# Substitutions in a nanobody designed against GrpE from Alphaproteobacteria

Target, protein GrpE: MIGCSMSKNKDDELGDIDIEINVDKEDVNEEQPDILQLTNLAKKIEEQEGIISGLKNEKLVARADAVNANKRADKRIADSTRYANTNICKSLLDVSDNLKRAIISIPDEFIDHEVVKKLVTGVQMTSKELTNVLEVNGVKKIKSLHEKFDPNIHQAIQKVDTEEYEPGIVIEVIQDGFMIFDRLLRPAMVTVSQKPSKE

Starting nanobody (VHH, 114 residues): QVQLVESGGGLVQAEGSLRLSCLVSGDPDNFDNVGWYRQAPGKQREFVARIEWGSSTKYADSVRGRFTISKDNSKKTLYLQMGSLQPEDTAVYYCRLTEWGWYWGQGTQVTVSS

Predicted structure:
């Protein structure tokens, strides 16, 4: 509603109806269907307002689509960045496993050898630093020993008949498993209890 | 921190038996390579028995058939059942956990009198 002097008007828009028309000269003997021309102009204005309204709606939809596309792109970038180091972290697990194997392989006659003790201490310090680096990158060891077997994070290598545990309990961890944030990096390789079979 | 505490040592007569215990505390990364070692007066520390990956056991020749190693994973406790004890078994007995290094207990004295 425009043109009511009591209505509040804040917008100087195309709908503002302040039109000044200077019609100074009339043609002699010419037909002047002023009412018909005004009607045609009003009809054009109505058509153009409809087009403008449609375009405004299309613009609003396009803006919403762009915002949603940017949000999806931002999420993809964040995920790519979060997991960028997955392959190198997975490879470092093999290094960690080999450090453990090296210490286990030391013959018993060398347990009090001073040079060997210094080497073992050095390997232990190196292994601790490697664990810290993995943790900074979101890599955490899967808690497996004495937990219920979960095929999503554990891989059963061996099953052992026992009554000491409920069936389906992890009773030995052969190789540690790891998560990187909320994704599986490597399953834990475990031994699982089972109920003794009676033959 | 991982800590190991031995117990069960003492004085026993020859042909007697003892059971040693080793409690592992401090949330170790694994409990898969654990063993017993001993040091007699004036001698170097020597291997006695070990549990390895896959629950396999290994014994020194001098104790095979007389000693039995076992563990309880839920209690995080390592055991050594020593039978047919002889005076040459007199030593300080240490438990060890191997992860990325060696963790030792403080030892428990076993004395076998003739």
């Amino acid at each position: 509603m425009i043109g009511c002097s009591m209505s509040k008007n804040k917008d100087d828009e195309l709908g503002d109806i302040d039109i000044e028309i200077n019609v100074d000269k009339e043609d002699v003997n010419e037909e002047q269907p002023d009412i018909l021309q005004l009607t045609n102009l009003a009809k054009k204005i109505e058509e153009q307002e409809g087009i403008i309204s449609g375009l405004k709606n299309e613009k609003l939809v396009a803006r919403a689509d762009a915002v949603n596309a940017n949000k999806r792109a931002d999420k993809r970038i964040a995920d790519s960045t979060r997991y960028a180091n997955t392959n190198i972290c997975k490879s470092l697990l093999d290094v960690s496993d080999n450090l453990k194997r090296a210490i286990i392989s030391i013959p018993d006659e060398f347990i009090d050898h001073e040079v060997v003790k210094k080497l073992v201490t050095g390997v232990q310090m190196t292994s601790k630093e490697l664990t810290n680096v993995l943790e900074v990158n979101g890599v955490k060891k899967i808690k497996s020993l004495h937990e219920k077997f979960d095929p999503n994070i554990h891989q059963a290598i061996q099953k052992v008949d026992t009554e000491e545990y409920e069936p389906g309990i992890v009773i030995e961890v052969i190789q540690d498993g790891f998560m990187i944030f909320d994704r599986l990096l490597r399953p834990a390789m475990v031994t699982v209890s089972q109920k003794p079979s009676k033959e | 921190q991982v800590q190991l505490v031995e117990s069960g040592g003492g004085l026993v007569q020859a042909e007697g038996s003892l059971r040693l215990s080793c409690l592992v505390s401090g949330d170790p990364d694994n409990f898969d390579n654990v063993g017993w070692y001993r040091q007699a007066p004036g001698k170097q520390r020597e291997f006695v028995a070990r549990i390895e990956w896959g629950s396999s056991t290994k014994y020194a020749d001098s104790v095979r058939g007389r000693f039995t190693i076992s563990k309880d994973n839920s209690k995080k406790t390592l055991y050594l059942q020593m039978g047919s004890l002889q005076p040459e078994d007199t030593a300080v007995y240490y438990c060890r956990l191997t992860e990325w290094g060696w963790y030792w207990g403080q030892g428990t004295q076993v004395t076998v009198s003739s």

Residues are numbered sequentially along each chain, without an antibody numbering scheme. The site had two parts. On a largely helical surface, Trp102 of the binder's CDR3 loop lay against target Ile103, Ile106, Ile111 and Val120. Binder framework residues Tyr37, Arg45 and Trp104 also covered target Ile111, while binder Arg50 and Arg45 formed salt bridges with target Asp108 and Asp112, respectively. On the target's strands, CDR2 met Glu172 and Ile174, and CDR1 reached Lys141.

All structures and binding effects described here were computed, and none was measured. Each variant was made from, and compared with, the best design up to that point, termed the reference.

1. Asp32→Ser, in CDR1, was predicted to be neutral. The aspartate had only grazed target Glu172 and Val173, whereas serine lay against Glu172 and hydrogen-bonded to it. Elsewhere, some hydrogen bonds formed and others disappeared, including that between binder Asn73 and the backbone of target Ile171. These changes may have offset one another. The starting design remained the reference.

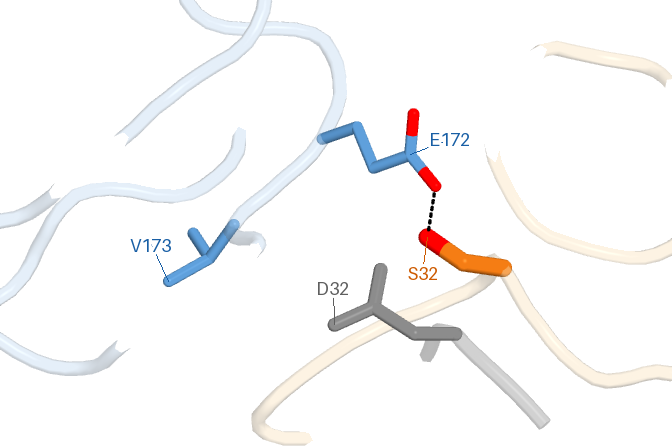
Asp32→Ser near target Glu172 and Val173, with the old side chain in gray, the new one in orange and target residues in blue. Throughout, dashed lines are the polar contacts of just the one model drawn; the text counts only contacts that most of the models share.

2. Trp100→Arg, in CDR3, gave a poorer predicted binder. The tryptophan had rested against target Lys100 and Ser127. The variant could not be placed reliably on the target, so its contacts were unknown, but exchanging an aromatic ring for a positive charge beside a lysine was a plausible cause.

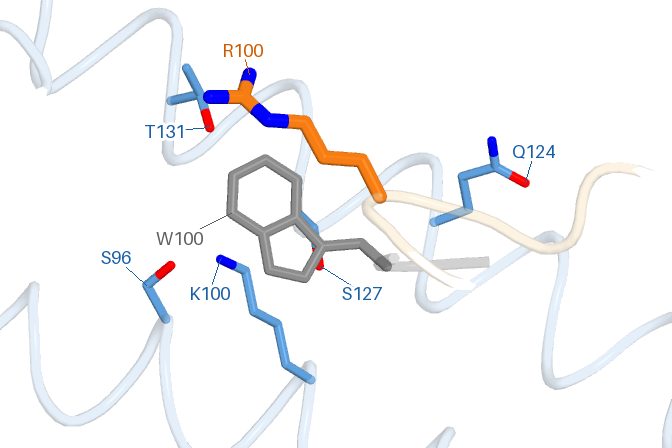
Trp100→Arg superimposed on the reference pose, with target Ser96, Lys100, Gln124, Ser127 and Thr131.

3. Ser55→Leu, in CDR2, was predicted to be deleterious. Serine had made a backbone hydrogen bond to target Glu172, and no dependable complex was obtained with leucine. Because leucine has the same backbone groups, its larger, nonpolar side chain may have acted by disturbing the loop's fit against the target strand.

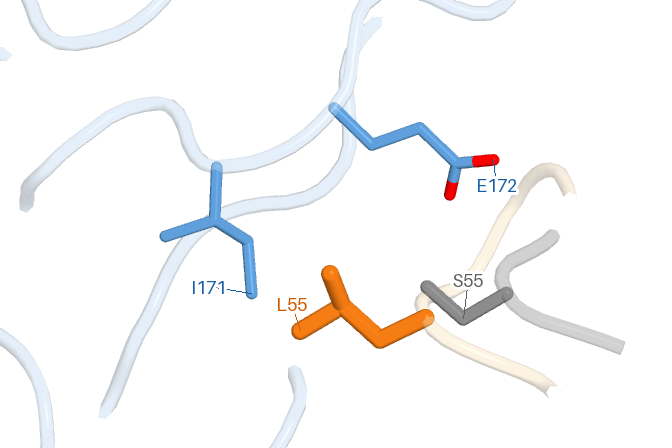
Ser55→Leu beside target Ile171 and Glu172.

4. The CDR1 variant Asn33→Ser was a poorer predicted binder. Asparagine had made marginal contact with target Ile104, which a shorter side chain would be still less able to reach. This explanation remained tentative, since the variant's position on the target was uncertain.

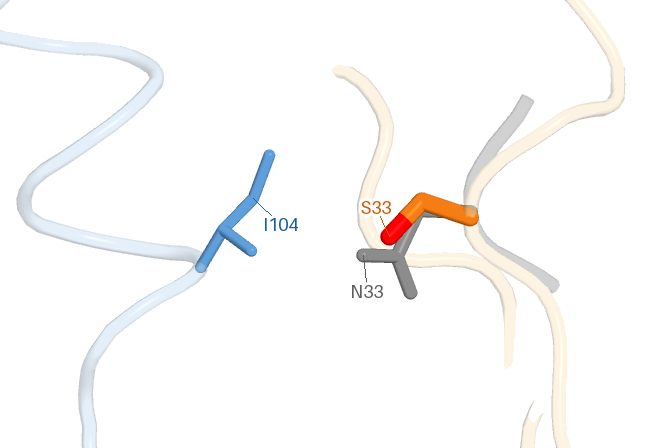
Asn33→Ser and target Ile104.

5. Trp102→Glu, in CDR3, was predicted to be deleterious. The indole had covered the hydrophobic patch formed by target Ile103, Ile106, Ile111 and Val120, and the variant had no well-defined binding mode. Glutamate probably suited this patch poorly, as it offers little nonpolar surface and its charge is costly to remove from water.

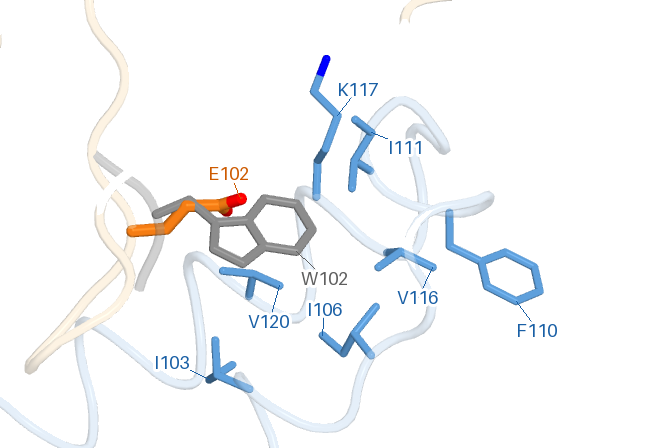
Trp102→Glu overlaid on the reference pose, among target Ile103, Ile106, Ile111 and Val120.

6. Arg96→Met + Glu99→Pro + Gly101→Asn + Tyr103→Trp, all in CDR3, produced a poorer predicted binder. Binder Tyr103 had hydrogen-bonded to target Gln124, while the other three residues had only brushed the target. No reliable complex emerged. Loss of the tyrosine hydroxyl could have contributed, as could the backbone restrictions from adding proline and removing glycine, but the effects were not separable.

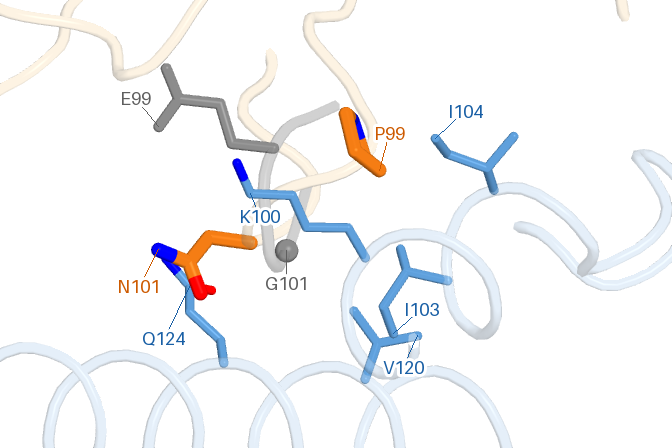
Glu99→Pro + Gly101→Asn superimposed on the reference pose, with target Lys100, Ile103, Val120 and Gln124.

7. Asp29→Phe + Asp32→Tyr + Thr98→Met + Glu99→Asp, spanning CDR1 and CDR3, was predicted to be deleterious. Binder Asp29 had formed a salt bridge and a backbone hydrogen bond with target Lys141, and binder Thr98 had lain against target Ile104. The variant's contacts could not be established. Phenylalanine cannot supply the salt bridge, and the added rings may have crowded CDR1, although no single substitution could be blamed.

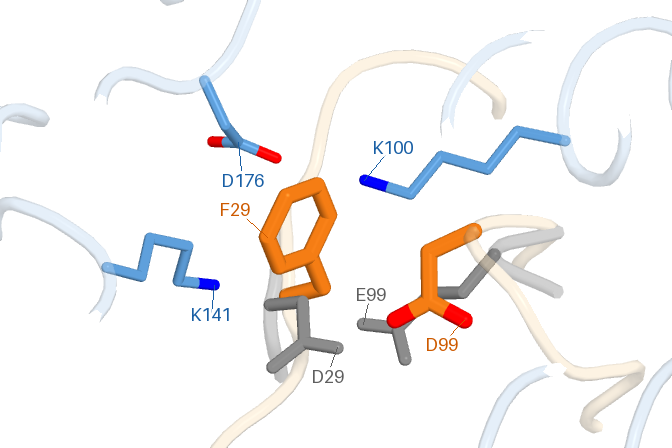
Asp29→Phe + Glu99→Asp overlaid on the reference pose, with target Lys100, Lys141 and Asp176.

8. With Arg50→Pro, in CDR2, the nanobody was a poorer predicted binder. The substitution removed the charge that had paired with target Asp108, and left the binding geometry unresolved. Proline also lacks a backbone amide hydrogen and may have distorted the nanobody locally, so the result did not isolate the salt bridge.

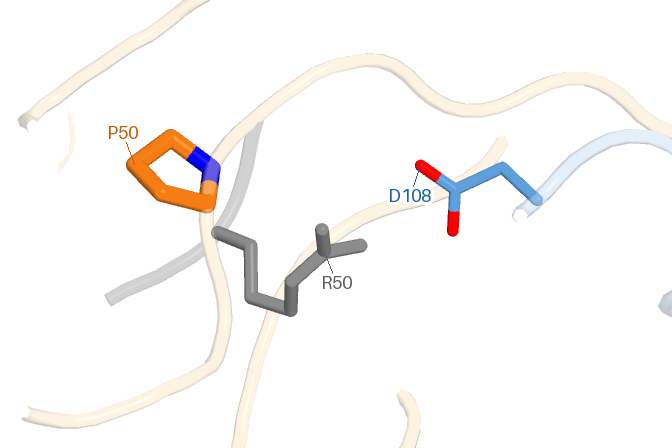
Arg50→Pro placed on the reference pose, next to target Asp108.

9. Asn33→His, in CDR1, was predicted to be beneficial. Histidine packed against target Ile104, which asparagine had scarcely reached. The gain came despite the loss of hydrogen bonds from binder Asn73 and Ser74 to target Ile171 and His146. Taken with the serine result in variant 4, this suggested that position 33 benefited from a side chain large enough to meet the isoleucine. The variant became the reference.

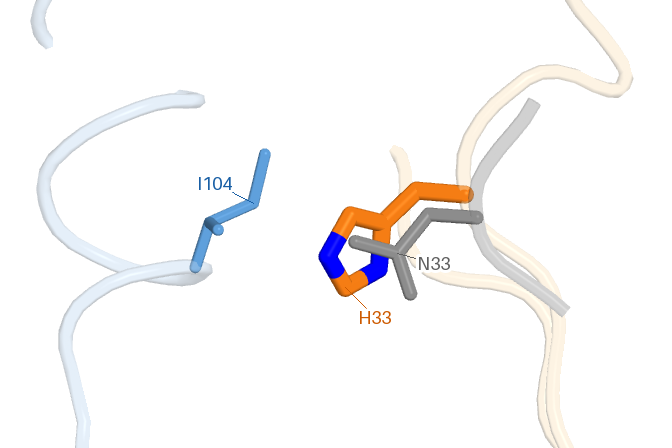
Asn33→His and target Ile104.

10. Trp100→Tyr, in CDR3, gave a better predicted binder. Tyrosine preserved the packing against target Lys100 and Ser127 and added a hydrogen bond to target Ser96, while binder Asn73 recovered its bond to the backbone of target Ile171. Unlike the arginine of variant 2, tyrosine offered an uncharged ring with a polar tip, which appeared to suit this polar surface. It was carried forward.

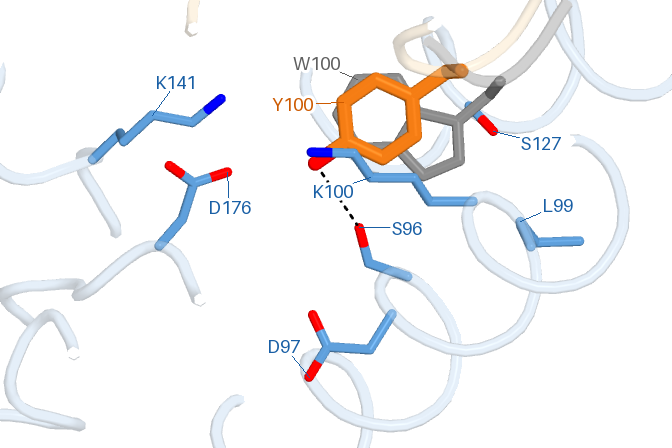
Trp100→Tyr among target Ser96, Lys100, Ser127, Lys141 and Asp176.

11. Asp32→Asn + Trp53→Pro + Gly54→Leu + Thr98→Ile, involving all three CDRs, was predicted to be beneficial. Asn32 removed a negative charge from beside target Glu172 and hydrogen-bonded to that residue and to the backbone of target Val173. Leu54 kept glycine's backbone bond to target Glu172 and packed against target Ile174, a contact largely given up at binder position 53. Ile98 touched target Ile103 more lightly than threonine had, and binder Tyr100 switched its hydrogen bond from target Ser96 to Asp176. Both charge relief and the leucine packing may have helped, but this variant alone could not apportion the gain. All four substitutions entered the reference.

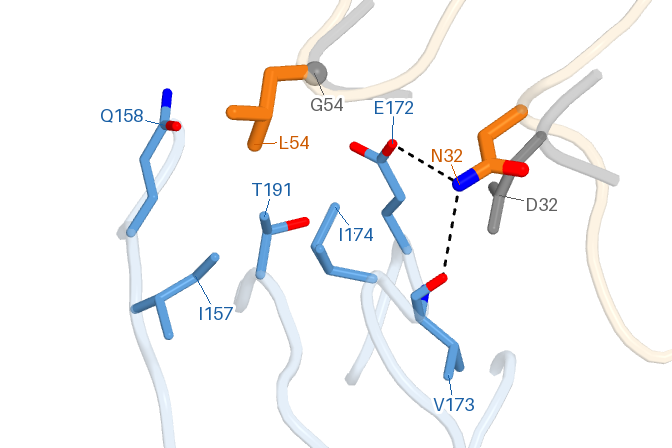
Asp32→Asn + Gly54→Leu with target Gln158, Glu172, Val173 and Ile174.

12. Arg50→Asp + Ser55→Asn + Tyr100→Ile + Tyr103→Arg, in CDR2 and CDR3, yielded a far poorer predicted binder. Aspartate put a like charge where arginine had paired with target Asp108. Isoleucine removed the ring that had lain against target Lys100 and Ser127, together with the hydroxyl available to target Asp176. Binder positions 55 and 103 had made little contact in the reference. Without a trustworthy model of the complex, the charge reversal and the lost ring remained only likely contributors.

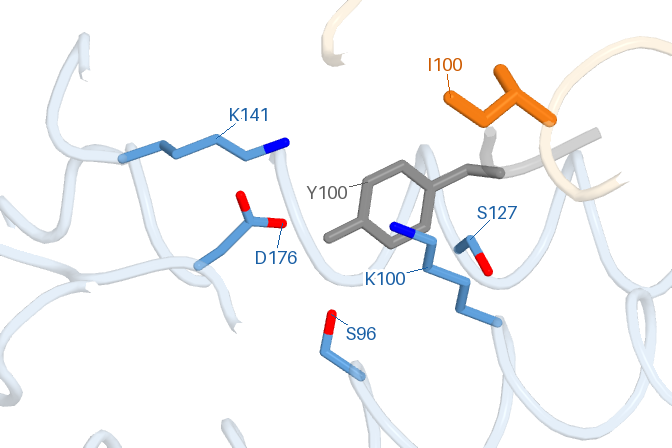
Tyr100→Ile superimposed on the reference pose, with target Ser96, Lys100, Ser127 and Asp176.

13. Gly101→Phe, in CDR3, was predicted to be deleterious. Glycine had lightly touched target Ile103 and Gln124, and phenylalanine, despite its size, only skimmed Gln124. Binder Asn32 lost its contacts with target Glu172, and binder Arg45 its packing against target Ile111. The ring may have shifted the binder without finding a surface of its own.

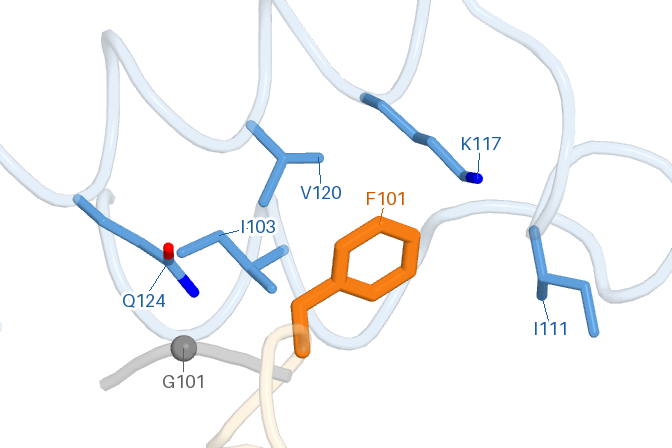
Gly101→Phe, with the reference binder overlaid on the variant's pose, near target Ile103, Val120 and Gln124.

14. The CDR2 reversion Leu54→Gly was predicted to be strongly deleterious. The backbone hydrogen bond to target Glu172 persisted, but the packing against target Ile174 disappeared, as did the bond between binder Asn32 and target Glu172. This isolated one substitution from variant 11 and indicated that leucine mattered in this background. Glycine may have been tolerated earlier because binder Trp53 then covered the same isoleucine. Leu54 was retained.

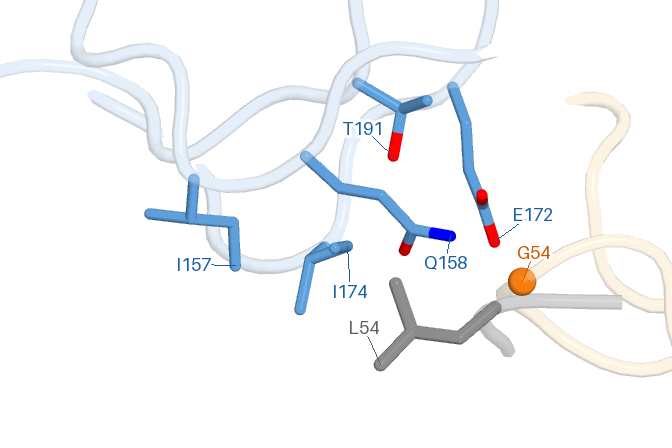
Leu54→Gly beside target Ile157, Gln158, Glu172, Ile174 and Thr191.

15. Asn30→Leu, in CDR1, made the nanobody a poorer predicted binder. Asparagine had rested on target Val173 and hydrogen-bonded to its backbone, whereas leucine made no persistent contact. Binder Asn32 also disengaged from target Glu172. New interactions, including a salt bridge from binder Lys71 to that glutamate, apparently did not compensate. A polar side chain seemed better suited to this position.

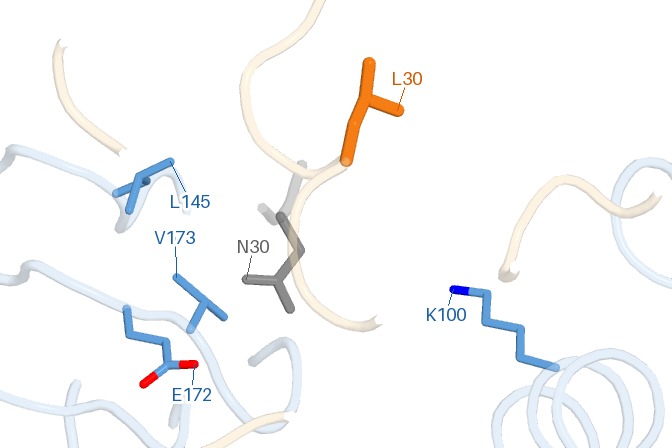
Asn30→Leu with target Lys100, Leu145, Glu172 and Val173.

16. The CDR3 variant Glu99→Ser was a better predicted binder. Neither residue made more than glancing contact with the target, so direct interactions did not explain the result. Nearby, binder Ile98 now packed against target Ile103, and binder Trp102 hydrogen-bonded to the backbone of the same residue. The smaller side chain may have let the loop settle onto the helix, outweighing lost bonds from binder Asn32 and Tyr100 to target Glu172 and Asp176. This variant became the reference.

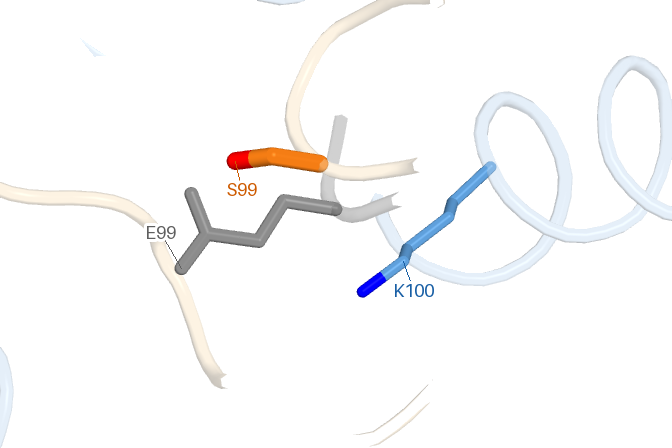
Glu99→Ser near target Lys100.

17. Trp102→Ser, in CDR3, was predicted to be deleterious. Serine made a backbone hydrogen bond to target Gln124, but gave up the packing against target Ile106, Ile111 and Val120 and the bond to the target Ile103 backbone. Binder Tyr37 and Arg45 also ceased to pack against target Ile111. As in variant 5, a smaller polar residue appeared unable to replace the indole on this hydrophobic patch.

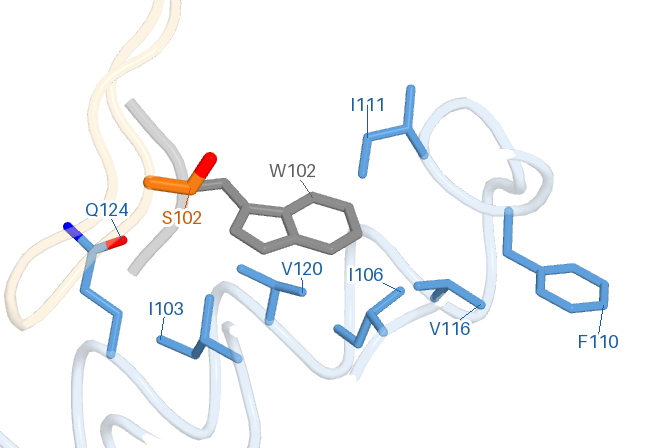
Trp102→Ser among target Ile103, Ile106, Ile111, Val120 and Gln124.

18. Arg96→His, in CDR3, was predicted to be neutral. Arginine had lain at the fringe of target Asp108 and Ile111, and histidine kept only slight contact with Ile111. Binder Asn32 and Tyr100 regained their bonds to target Glu172 and Asp176, while binder Tyr37 and Arg45 lost some packing. The exchanges may have balanced, and the reference was unchanged.

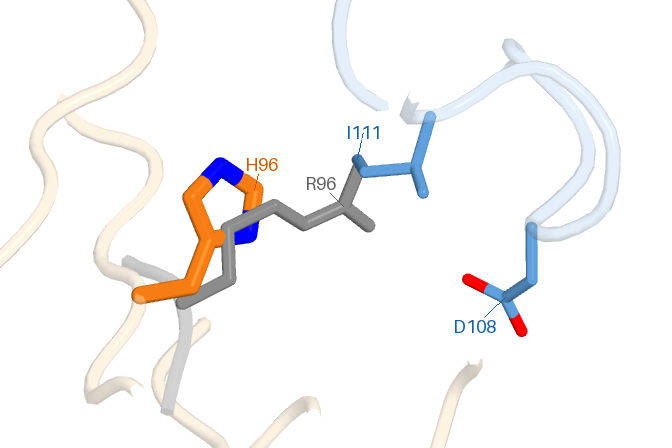
Arg96→His beside target Asp108 and Ile111.

The best design overall was variant 16: QVQLVESGGGLVQAEGSLRLSCLVSGDPDNFNHVGWYRQAPGKQREFVARIEPLSSTKYADSVRGRFTISKDNSKKTLYLQMGSLQPEDTAVYYCRLISYGWYWGQGTQVTVSS

It carried Asp32→Asn + Asn33→His + Trp53→Pro + Gly54→Leu + Thr98→Ile + Glu99→Ser + Trp100→Tyr. It was a far better predicted binder than the starting nanobody, and its interface was modelled with confidence.

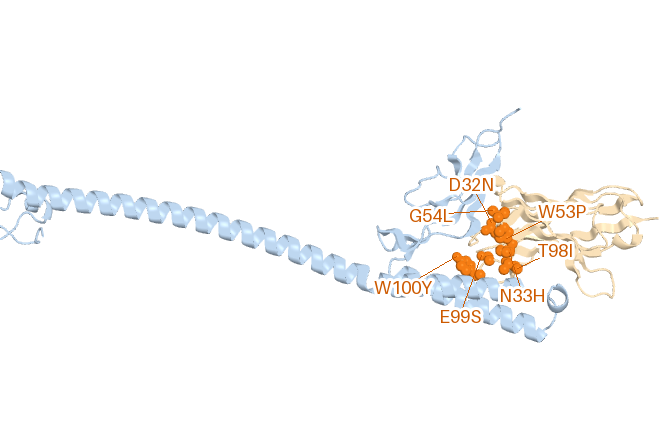
The final complex, with the target in pale blue, the binder in pale orange and side chains that differ from the start as orange spheres.

Overall, the predictions favored a binder that covered the nonpolar surface in both parts of the site. On the helical side, this meant a large aromatic residue, Trp102, over target Ile106, Ile111 and Val120, with binder His33 reaching target Ile104 and binder Ile98 lying against target Ile103 and Ile104. On the strands, it meant a hydrophobic side chain, Leu54, against target Ile174.

Around these contacts, the predictions favored polar residues and complementary charges. The best design kept binder Arg45 and Arg50 opposite target Asp112 and Asp108, and binder Asp29 near target Lys100 and Lys141. Asparagines occupied binder positions 30 and 32, although removing the charge at 32 with serine had been neutral on its own. Within CDR3, serine was preferred to glutamate at 99, glycine to phenylalanine at 101, and tyrosine to tryptophan at 100, though the tyrosine's contacts varied between models. The substitutions predicted to be worth avoiding were small polar or acidic residues at 102, arginine at 100, proline at 50, serine at 33, leucine at 30 or 55, and glycine at 54 once Trp53 had been replaced.